# Reshaping a nanobody against cytochrome c oxidase assembly factor 7

A lone tryptophan stands out among the leucines and polar side chains of a mostly helical site on human cytochrome c oxidase assembly factor 7.

The target: AGMVDFQDEEQVKSFLENMEVECNYHCYHEKDPDGCYRLVDYLEGIRKNFDEAAKVLKFNCEENQHSDSCYKLGAYYVTGKGGLTQDLKAAARCFLMACEKPGKKSIAACHNVGLLAHDGQVNEDGQPDLGKARDYYTRACDGGYTSSCFNLSAMFLQGAPGFPKDMDLACKYSMKACDLGHIWACANASRMYKLGDGVDKDEAKAEVLKNRAQQLHKEQQKGVQPLTFG

The starting nanobody: QLQLVESGGGLVQAGGSLRLSCTASGFSQTMGWFRQGPGKEREFVASIGIELGVTYYADSVKGRFTISRDNAKNTLYLQMNSLKSEDTAVYYCAAGVRPSSRVEEEYDYWGKGTRVTVSS

Predicted complex (target, then binder):
């Protein structure tokens, strides 16, 4: 009864149509947020119908505050996918909701809130909000999001007006990002230890970190990309 | 040290198309194109954020130019269609370590430029 002969075109078509009906029922009639998200997966993966997927995402994010739906809707707004016009303010609202709710993408959403605040376009004055960027990158970094740890390290390493350079924190977050597998963070930490910048000079540790960056680069090099240390 | 190498410039008739490329030798958070026409100051053309893919365009090129990136090749592209004589300029690839921008001062690394000449 549930078995489908995937070489029989009519059986496959009927199976997919039944799946769509079931997903619609679970989403809209039963108001099941996970059912809505499965409908989105079906629309994206099987139908490649991103316009309809965007409508389901809007419903599920706005009505059900479903974290992963808000995350994906935010991504649609960033690129103008699914018939949406690019709208970074809408994307920021979506990522913030996703960040504040539990979900598989909550930490990534927190990172993206930080990214948009750092970019500045969604901010009231159009300028980077480095305090907000730091706060959300910190939350994402604490949750293990590699890119947030690196971005924090870079912010403290570079400094800016109103955001003082802090080599102790730059090293702390570089080391954390390096432990999480970030090539450039390892390279930065290596340089800090070689020069004694923000830490006591330790050439043995600098060499270990340099070797780790090289090893991580080799693992990535299956994509044939040169590595630059800065 | 991040190095940027542009290519694809040349002579093209008005209404024509050109595709500029820029290969980067390292990490950045944003990449963009600027241009400097004869007797003019350097101006922003387009940018793309590396993580989210957010694009920005100068009003003068919207609808005619498309910025894109090939992640596997670490290469930035600028597809320029419906070219006009006022598009004649040296085009510079730029990269920044911060996630914004359209402001020249936020770009840390610059290519040497590639010349585009649009004849009437």
């Amino acid at each position: 009864a549930g078995m489908v002969d995937f070489q029989d075109e009519e059986q496959v078509k009927s199976f997919l149509e039944n799946m769509e009906v079931e997903c619609n029922y679970h989403c809209y009639h039963e108001k099941d947020p996970d059912g809505c998200y499965r409908l989105v997966d079906y629309l994206e993966g099987i139908r490649k119908n991103f316009d309809e997927a965007a409508k389901v995402l809007k419903f599920n994010c706005e009505e059900n505050q479903h974290s992963d739906s808000c995350y994906k809707l935010g991504a649609y707004y960033v690129t103008g996918k699914g018939g949406l016009t690019q709208d970074l303010k809408a994307a920021a609202r979506c990522f913030l909701m996703a960040c504040e709710k539990p979900g598989k993408k909550s930490i990534a959403a927190c990172h993206n809130v930080g990214l948009l605040a750092h970019d500045g376009q969604v901010n009231e004055d159009g300028q980077p909000d480095l305090g907000k960027a730091r706060d959300y990158y910190t939350r994402a970094c604490d949750g293990g999001y590699t890119s947030s740890c690196f971005n924090l390290s870079a912010m403290f390493l570079q400094g800016a007006p109103g955001f003082p350079k802090d080599m102790d924190l730059a090293c702390k977050y570089s080391m954390k990002a390096c432990d999480l597998g970030h090539i450039w963070a390892c390279a930065n930490a290596s340089r800090m230890y070689k020069l004694g910048d923000g830490v006591d000079k330790d050439e043995a540790k600098a060499e270990v970190l340099k070797n780790r960056a090289q090893q991580l680069h080799k693992e990535q090099q299956k994509g044939v990309q040169p590595l630059t240390f800065g | 040290q991040l190095q940027l190498v542009e290519s694809g410039g040349g002579l093209v008739q008005a209404g024509g198309s050109l595709r500029l490329s820029c290969t980067a030798s390292g990490f950045s958070q944003t990449m963009g194109w600027f241009r400097q026409g004869p007797g003019k100051e350097r101006e922003f053309v387009a940018s793309i954020g590396i993580e989210l893919g957010v694009t920005y365009y100068a009003d003068s090129v919207k609808g005619r130019f498309t910025i894109s990136r090939d992640n596997a090749k670490n290469t930035l592209y600028l597809q320029m269609n419906s070219l006009k004589s006022e598009d004649t300029a040296v085009y510079y690839c730029a990269a920044g370590v911060r996630p914004s921008s359209r402001v020249e001062e936020e770009y840390d690394y610059w290519g040497k430029g590639t010349r585009v000449t649009v004849s009437s």

Numbering runs sequentially along each chain rather than following an antibody scheme. Each round makes replacements in the working design, the best binder so far. Every structure and outcome here is a model's prediction, not a laboratory measurement.

## Round 1: V54->Y

What does a tyrosine do in CDR2, the second binding loop?

Prediction: Affinity is expected to rise. Valine touches only target L88. Tyrosine also reaches V78 and L116 and hydrogen-bonds to D119, so a ring with a polar tip seems to suit this mixed patch. The binder's T55 backbone gains a bond to target Q86. Y54 joins the working design.

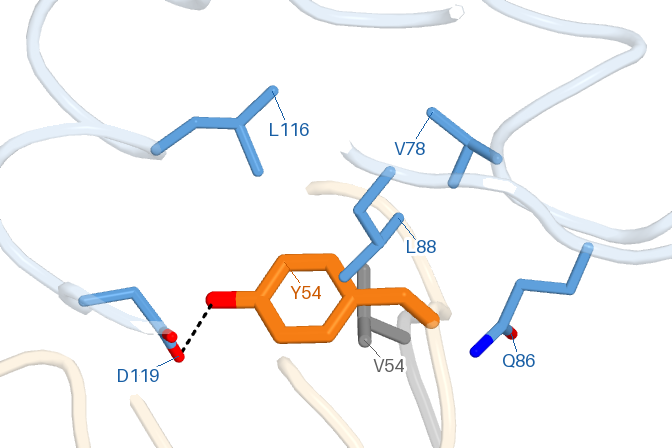
V54->Y beside target V78, L88, L116 and D119, with the old side chain gray, the new one orange and target residues blue. Throughout, dashed lines are the polar contacts of just the one model drawn; some don't hold up in repeat predictions, and the text doesn't count them.

## Round 2: Q29->N, Y54->T, P99->F

How does a replacement in each binding loop fare?

Prediction: A large predicted loss. The binder has no reliable placement, so the new contacts are unknown. Previously, Q29 bonded to target N151, Y54 to target D119, and P99 lay against target L115, H118 and D119. The working design stays.

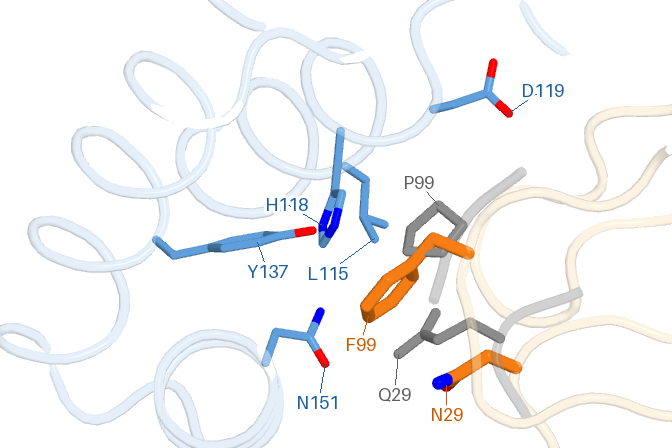
P99->F and Q29->N with target L115, H118, D119 and N151.

## Round 3: Y54->I, R98->L, D108->A

What about three aliphatic side chains?

Prediction: The set is predicted to impair binding and is dropped. L98 meets target H118, A154 and M155, where arginine only grazed Q158. But I54 keeps just target L88, and the binder shifts. Position 108 makes no lasting contact either way.

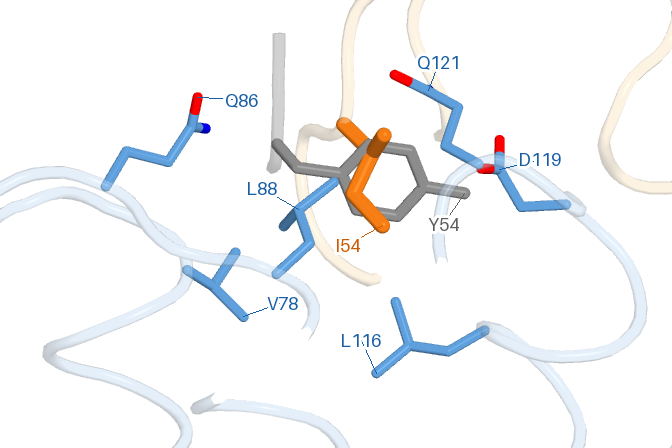
Y54->I with target V78, L88, L116 and D119.

## Round 4: E51->Y, Y56->R, S101->Q

What if CDR2 becomes more positive while CDR3 gains a glutamine?

Prediction: Modelled affinity falls sharply, and nothing is kept. E51 had hydrogen-bonded to target H111 and N151, and Y56 to target D119, which S101 only brushed. Disturbing those bonds is a plausible cause, but no dependable arrangement emerges to inspect.

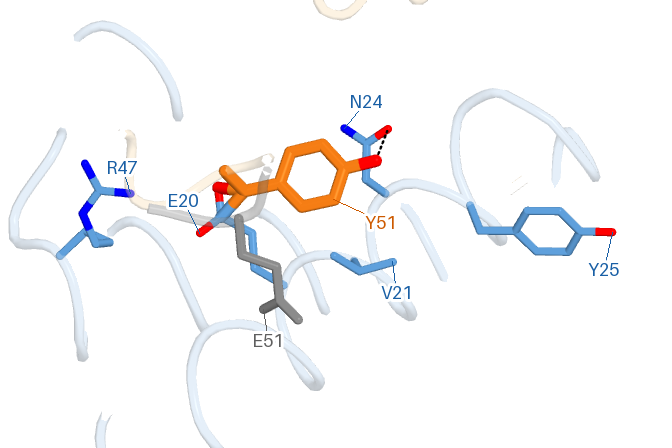
E51->Y, with the old binder overlaid on the new pose, near target E20, V21, N24, Y25 and R47.

## Round 5: E105->G

Does trading a CDR3 glutamate for glycine matter?

Prediction: This is expected to be a weaker binder, so E105 stays. Neither residue steadily touches the target. Elsewhere, binder Y54 loses target L116 and its bond to D119, while other contacts form. Added loop flexibility might be responsible, but the contacts offer no direct explanation.

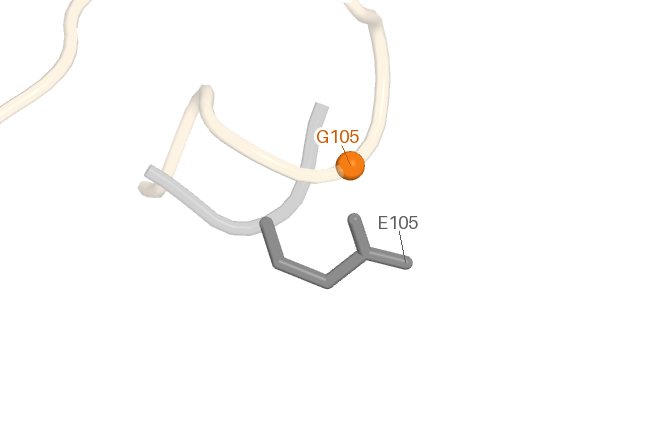
E105->G, with no target residue close enough to draw.

## Round 6: V97->I, R98->L, V103->R

What happens when CDR3 gains hydrophobic bulk and relocates an arginine?

Prediction: A predicted gain. V97 and R98 only skimmed target Q158. Now I97 rests on target F150, L98 nestles among target H118, N151, A154 and M155, and R103 newly reaches target P128. Burying this nonpolar surface probably outweighs the hydrogen bonds lost by binder E51 and Y54. All three replacements carry forward, with no way to divide the credit.

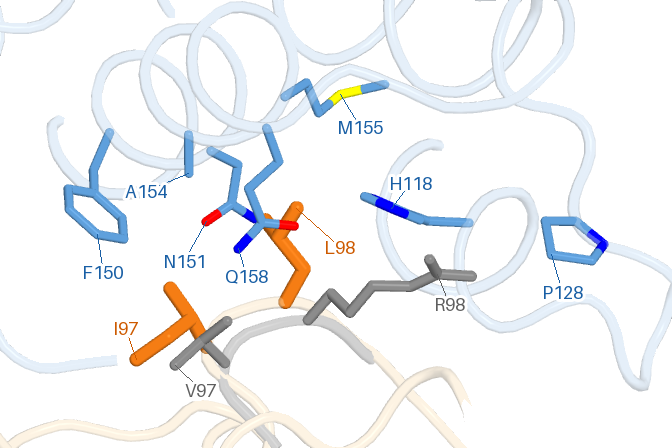
R98->L and V97->I with target H118, F150, N151, A154 and M155.

## Round 7: Y54->I, L98->R, R103->T

How does arginine at 98 fare alongside two beta-branched residues?

Prediction: Computed affinity drops steeply. R98 bonds to target Q158 but leaves N151, A154 and M155. I54 gains target V78 while losing L116 and D119, and T103 lets go of target P128. The new polar contacts apparently cannot repay the lost packing. The working design stands.

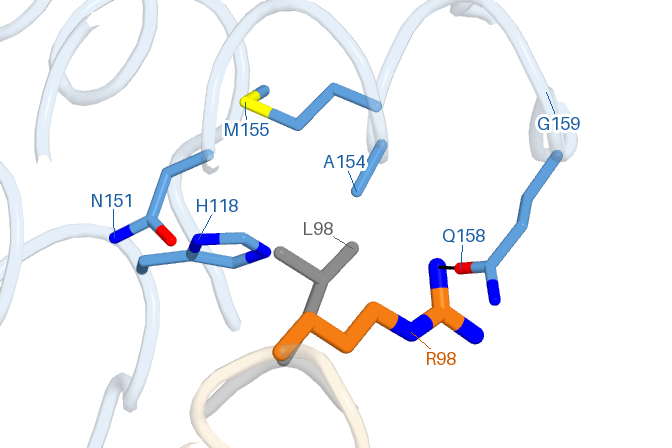
L98->R with target H118, A154, M155 and Q158.

## Round 8: Y54->I

What does isoleucine at 54 do alone?

Prediction: It is predicted to impair binding. Tyrosine spans target L88, L116 and D119, whereas isoleucine reaches only L88. The binder shifts, and its Y56 loses the bond to target D119. Y54 had no hydrogen bond in this working design, so its advantage probably lies in reach and shape. Tyrosine stays.

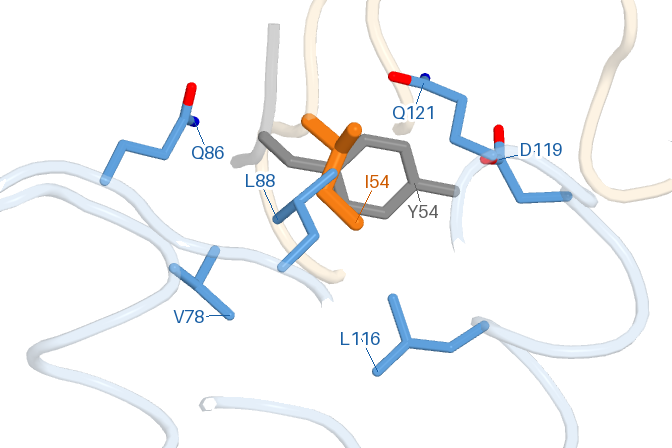
Y54->I with target L88, L116, D119 and Q121.

## Round 9: Q29->T, R103->D

What follows from a shorter polar residue and a charge reversal?

Prediction: A much weaker binder is expected, and the pair is discarded. Threonine may be too short for Q29's bond to target N151, and aspartate lacks the long chain that R103 laid against target P128. Without a trustworthy placement, both ideas remain guesses.

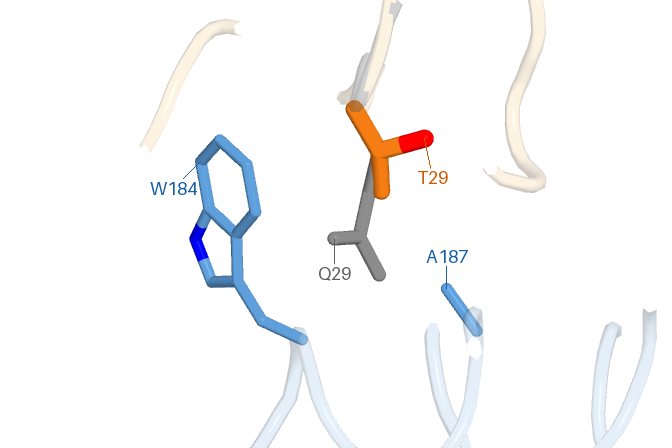
Q29->T, with the old binder overlaid on the new pose, near target W184 and A187.

## Round 10: L98->R, R103->I

What if the positive charge moves from 103 back to 98?

Prediction: A slight predicted loss, so neither replacement is kept. R98 trades leucine's broad packing for a hydrogen bond to the backbone of target H118, and I103 loses target P128. That bond and new contacts with target F229 and G230 may soften the cost.

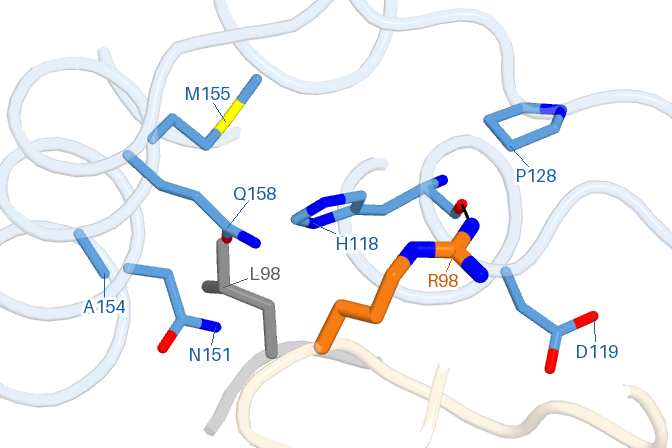
L98->R with target H118, N151, A154 and M155.

## Round 11: I97->W

How does the largest side chain do at 97?

Prediction: Modelled affinity falls a long way. Tryptophan keeps target F150, adds A154 and bonds to Q158. Over in CDR2, however, L52 loses target N112, and Y54 loses target L116 and D119. The bulk seems to buy local contact at another loop's expense. I97 remains.

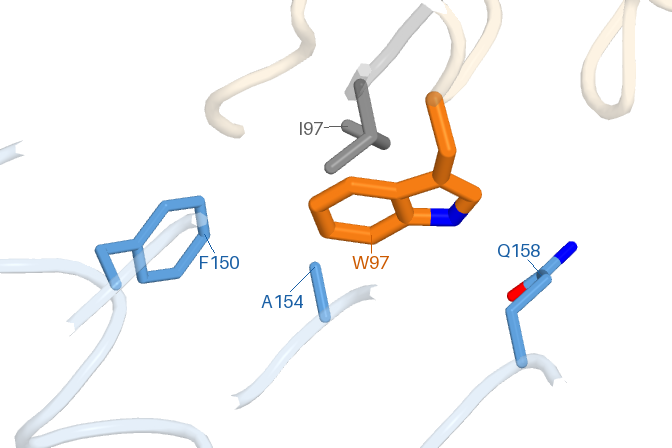
I97->W with target F150, A154 and Q158.

## Round 12: E51->T, Y54->H, D108->Y

What comes of replacing two acids and shrinking a ring?

Prediction: The predicted loss is large. T51 keeps target L115 but loses glutamate's bond to H111, and H54 holds only target L88. Y108 bonds to target Q158, which aspartate merely grazed, but the binder shifts. A loosened CDR2 is a likely cause, and the set is dropped.

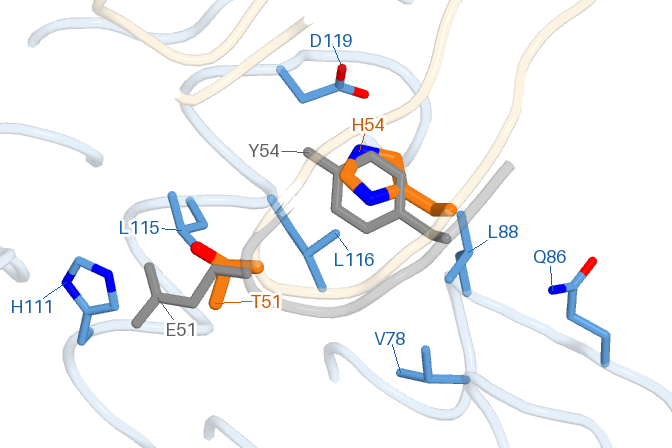
Y54->H and E51->T with target L88, H111, L115 and D119.

## Round 13: F27->M, I97->H, P99->N

How does a more polar CDR3 combine with methionine in CDR1?

Prediction: These are predicted to impair binding severely, and none is kept. F27 had covered target F150, H182 and W184, with I97 also on target F150 and P99 on target H118 and D119. Flexible or polar substitutes may fit these rings poorly, though no credible complex is available to check.

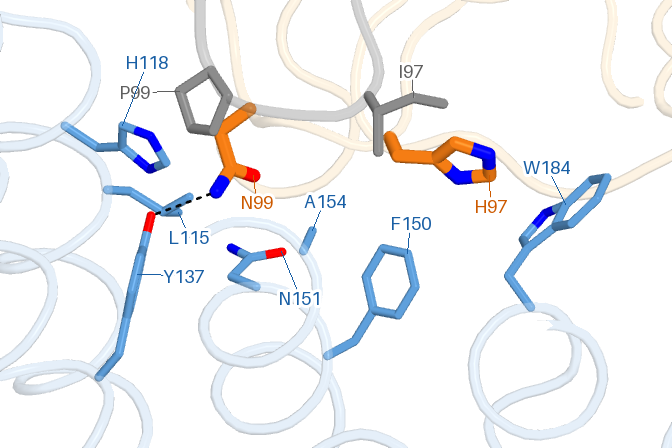
P99->N and I97->H with target H118, F150 and W184.

## Round 14: G26->L, D108->E

What do longer side chains bring at 26 and 108?

Prediction: Expected affinity falls, leaving the working design unchanged. Glancing contacts become firmer, as L26 leans on target W184 and E108 bonds to target Q158. These contacts do not explain the loss, though the backbone may need glycine's freedom.

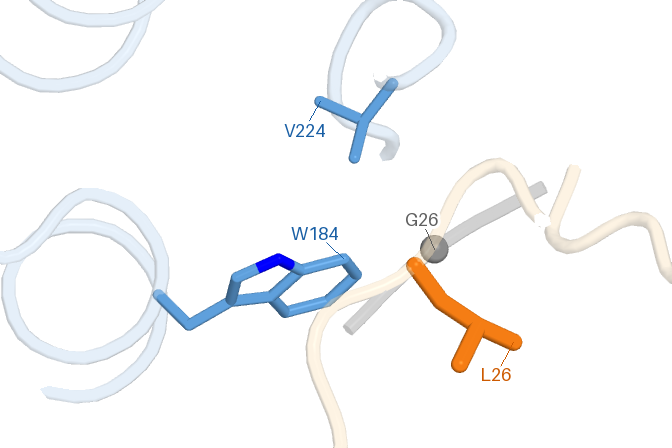
G26->L with target W184 and V224.

## Round 15: F27->I, E51->M

What if nonpolar chains replace a ring and an acid?

Prediction: A far weaker binder is expected. I27 leaves target F150 and H182 and only brushes W184. M51 still touches target H111 and L115 and adds F229 and G230, but the bond to H111 is gone. Hydrophobicity alone seems a poor substitute, and both replacements are dropped.

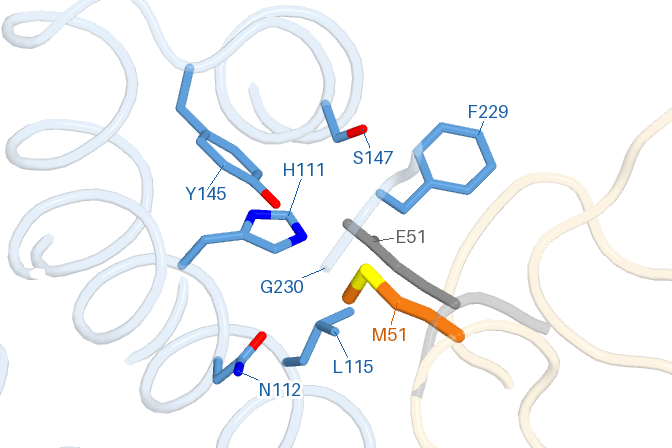
E51->M with target H111, L115, F229 and G230.

## Round 16: G53->P, E105->G

What happens when CDR2 gains a proline and CDR3 a glycine?

Prediction: The pair is predicted to improve binding and enters the working design. P53 meets target V78, where glycine had no stable contact, and binder L52 reaches it too. Position 105 still makes no lasting contact. Proline may brace CDR2. Since E105->G alone was a predicted loss earlier, P53 is the likelier contributor, but it is never tested alone.

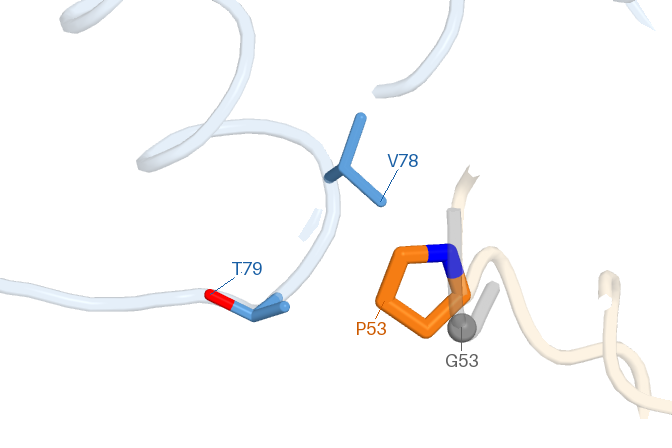
G53->P with target V78 and T79.

## Round 17: Q29->N, P53->G, P99->F

What about replacing two prolines and shortening an amide?

Prediction: Computed affinity falls sharply, so the set is discarded. N29 preserves the bond to target N151 but not the packing. G53 loses target V78, and F99 holds target H118 and D119 without L115. Binder L52 also loses target V78 and F95, hinting that loop shape has suffered.

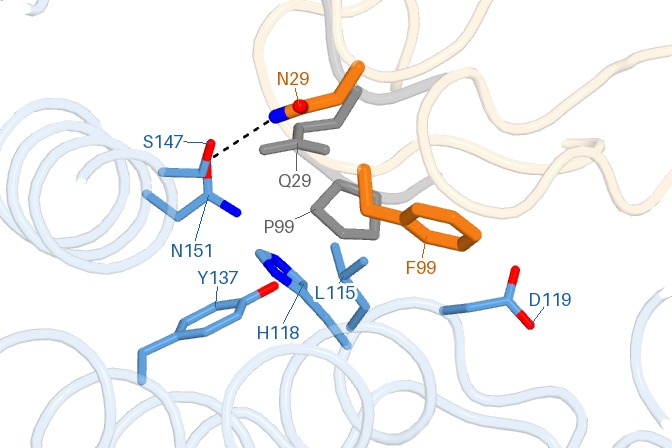
P99->F and Q29->N with target L115, H118, D119 and N151.

## Round 18: I97->K

How does a positive charge fare at 97?

Prediction: A large predicted loss. Isoleucine sits against target F150, while lysine only skims Q158. In CDR2, P53 loses target V78 and T55 a bond to target Q86. A charged tip is probably a poor match for this nonpolar spot, and I97 stays.

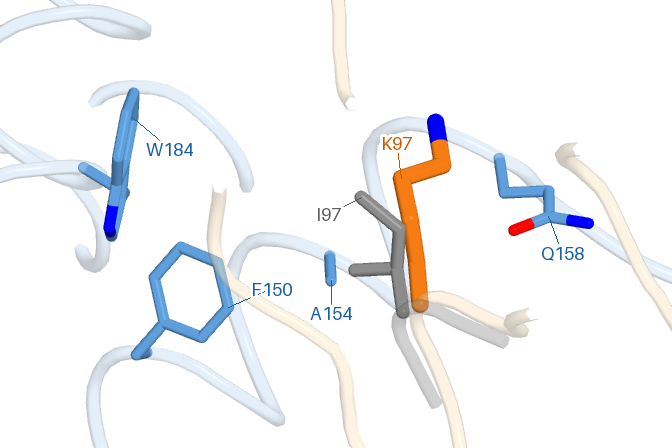
I97->K with target F150, A154, Q158 and W184.

## Round 19: Y54->I, D108->L

What does isoleucine at 54 do when paired with leucine at 108?

Prediction: This is expected to be a much weaker binder and is not kept. L108 finds target F150, where aspartate only grazed Q158, but I54 again gives up target L116 and D119. The binder shifts, separating F27 from target F150 and breaking Q29's bond to target N151. The damage appears to spread across loops.

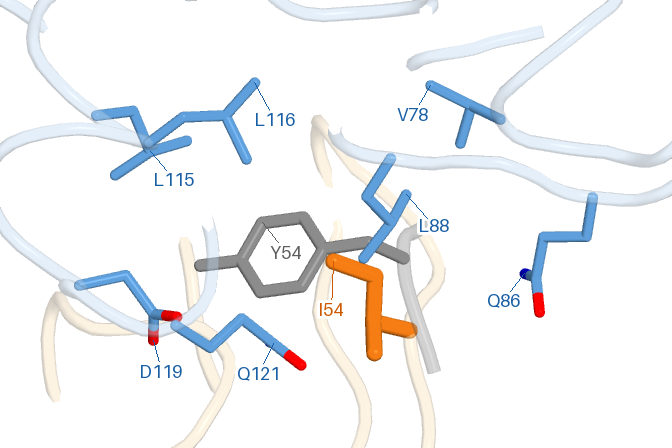
Y54->I with target L88, L116 and D119.

## The resulting design

The best design comes from round 16 and carries G53->P, V54->Y, V97->I, R98->L, V103->R and E105->G. It is predicted to bind far better than the start, with a confidently modelled interface.

Its sequence: QLQLVESGGGLVQAGGSLRLSCTASGFSQTMGWFRQGPGKEREFVASIGIELPYTYYADSVKGRFTISRDNAKNTLYLQMNSLKSEDTAVYYCAAGILPSSRREGEYDYWGKGTRVTVSS

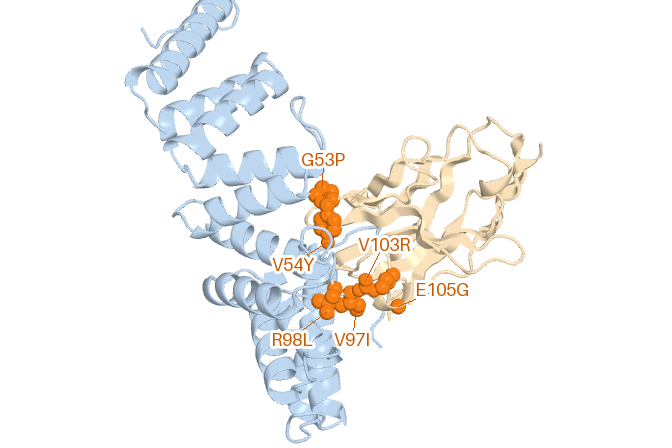
The whole final complex, with the target pale blue, the binder pale orange and side chains that differ from the start as orange spheres.

## What this target wants

In CDR2, the predictions favor tyrosine at 54, spanning target L88, L116 and D119. Beside it, nonpolar L52 and P53 cover target V78. Hydrogen bonds surround this patch, from E51 to target H111 and S147, T55 to target Q86, and Y56 to target D119.

In CDR3, they favor medium-sized hydrophobic residues: isoleucine at 97 on target F150, leucine at 98 against target A154 and M155, and proline at 99 beside target L115 and H118. CDR1 supplies aromatic F27 for target F150 and H182, and Q29's amide for target N151. Among these positions, only 54 and 97 are tested singly, so the other preferences are less certain.

The predictions disfavor smaller residues at 54, tryptophan or lysine at 97, and combinations that replace F27, Q29, E51 or P99. They also warn against chasing an extra contact in one loop when it pulls another loop off the target.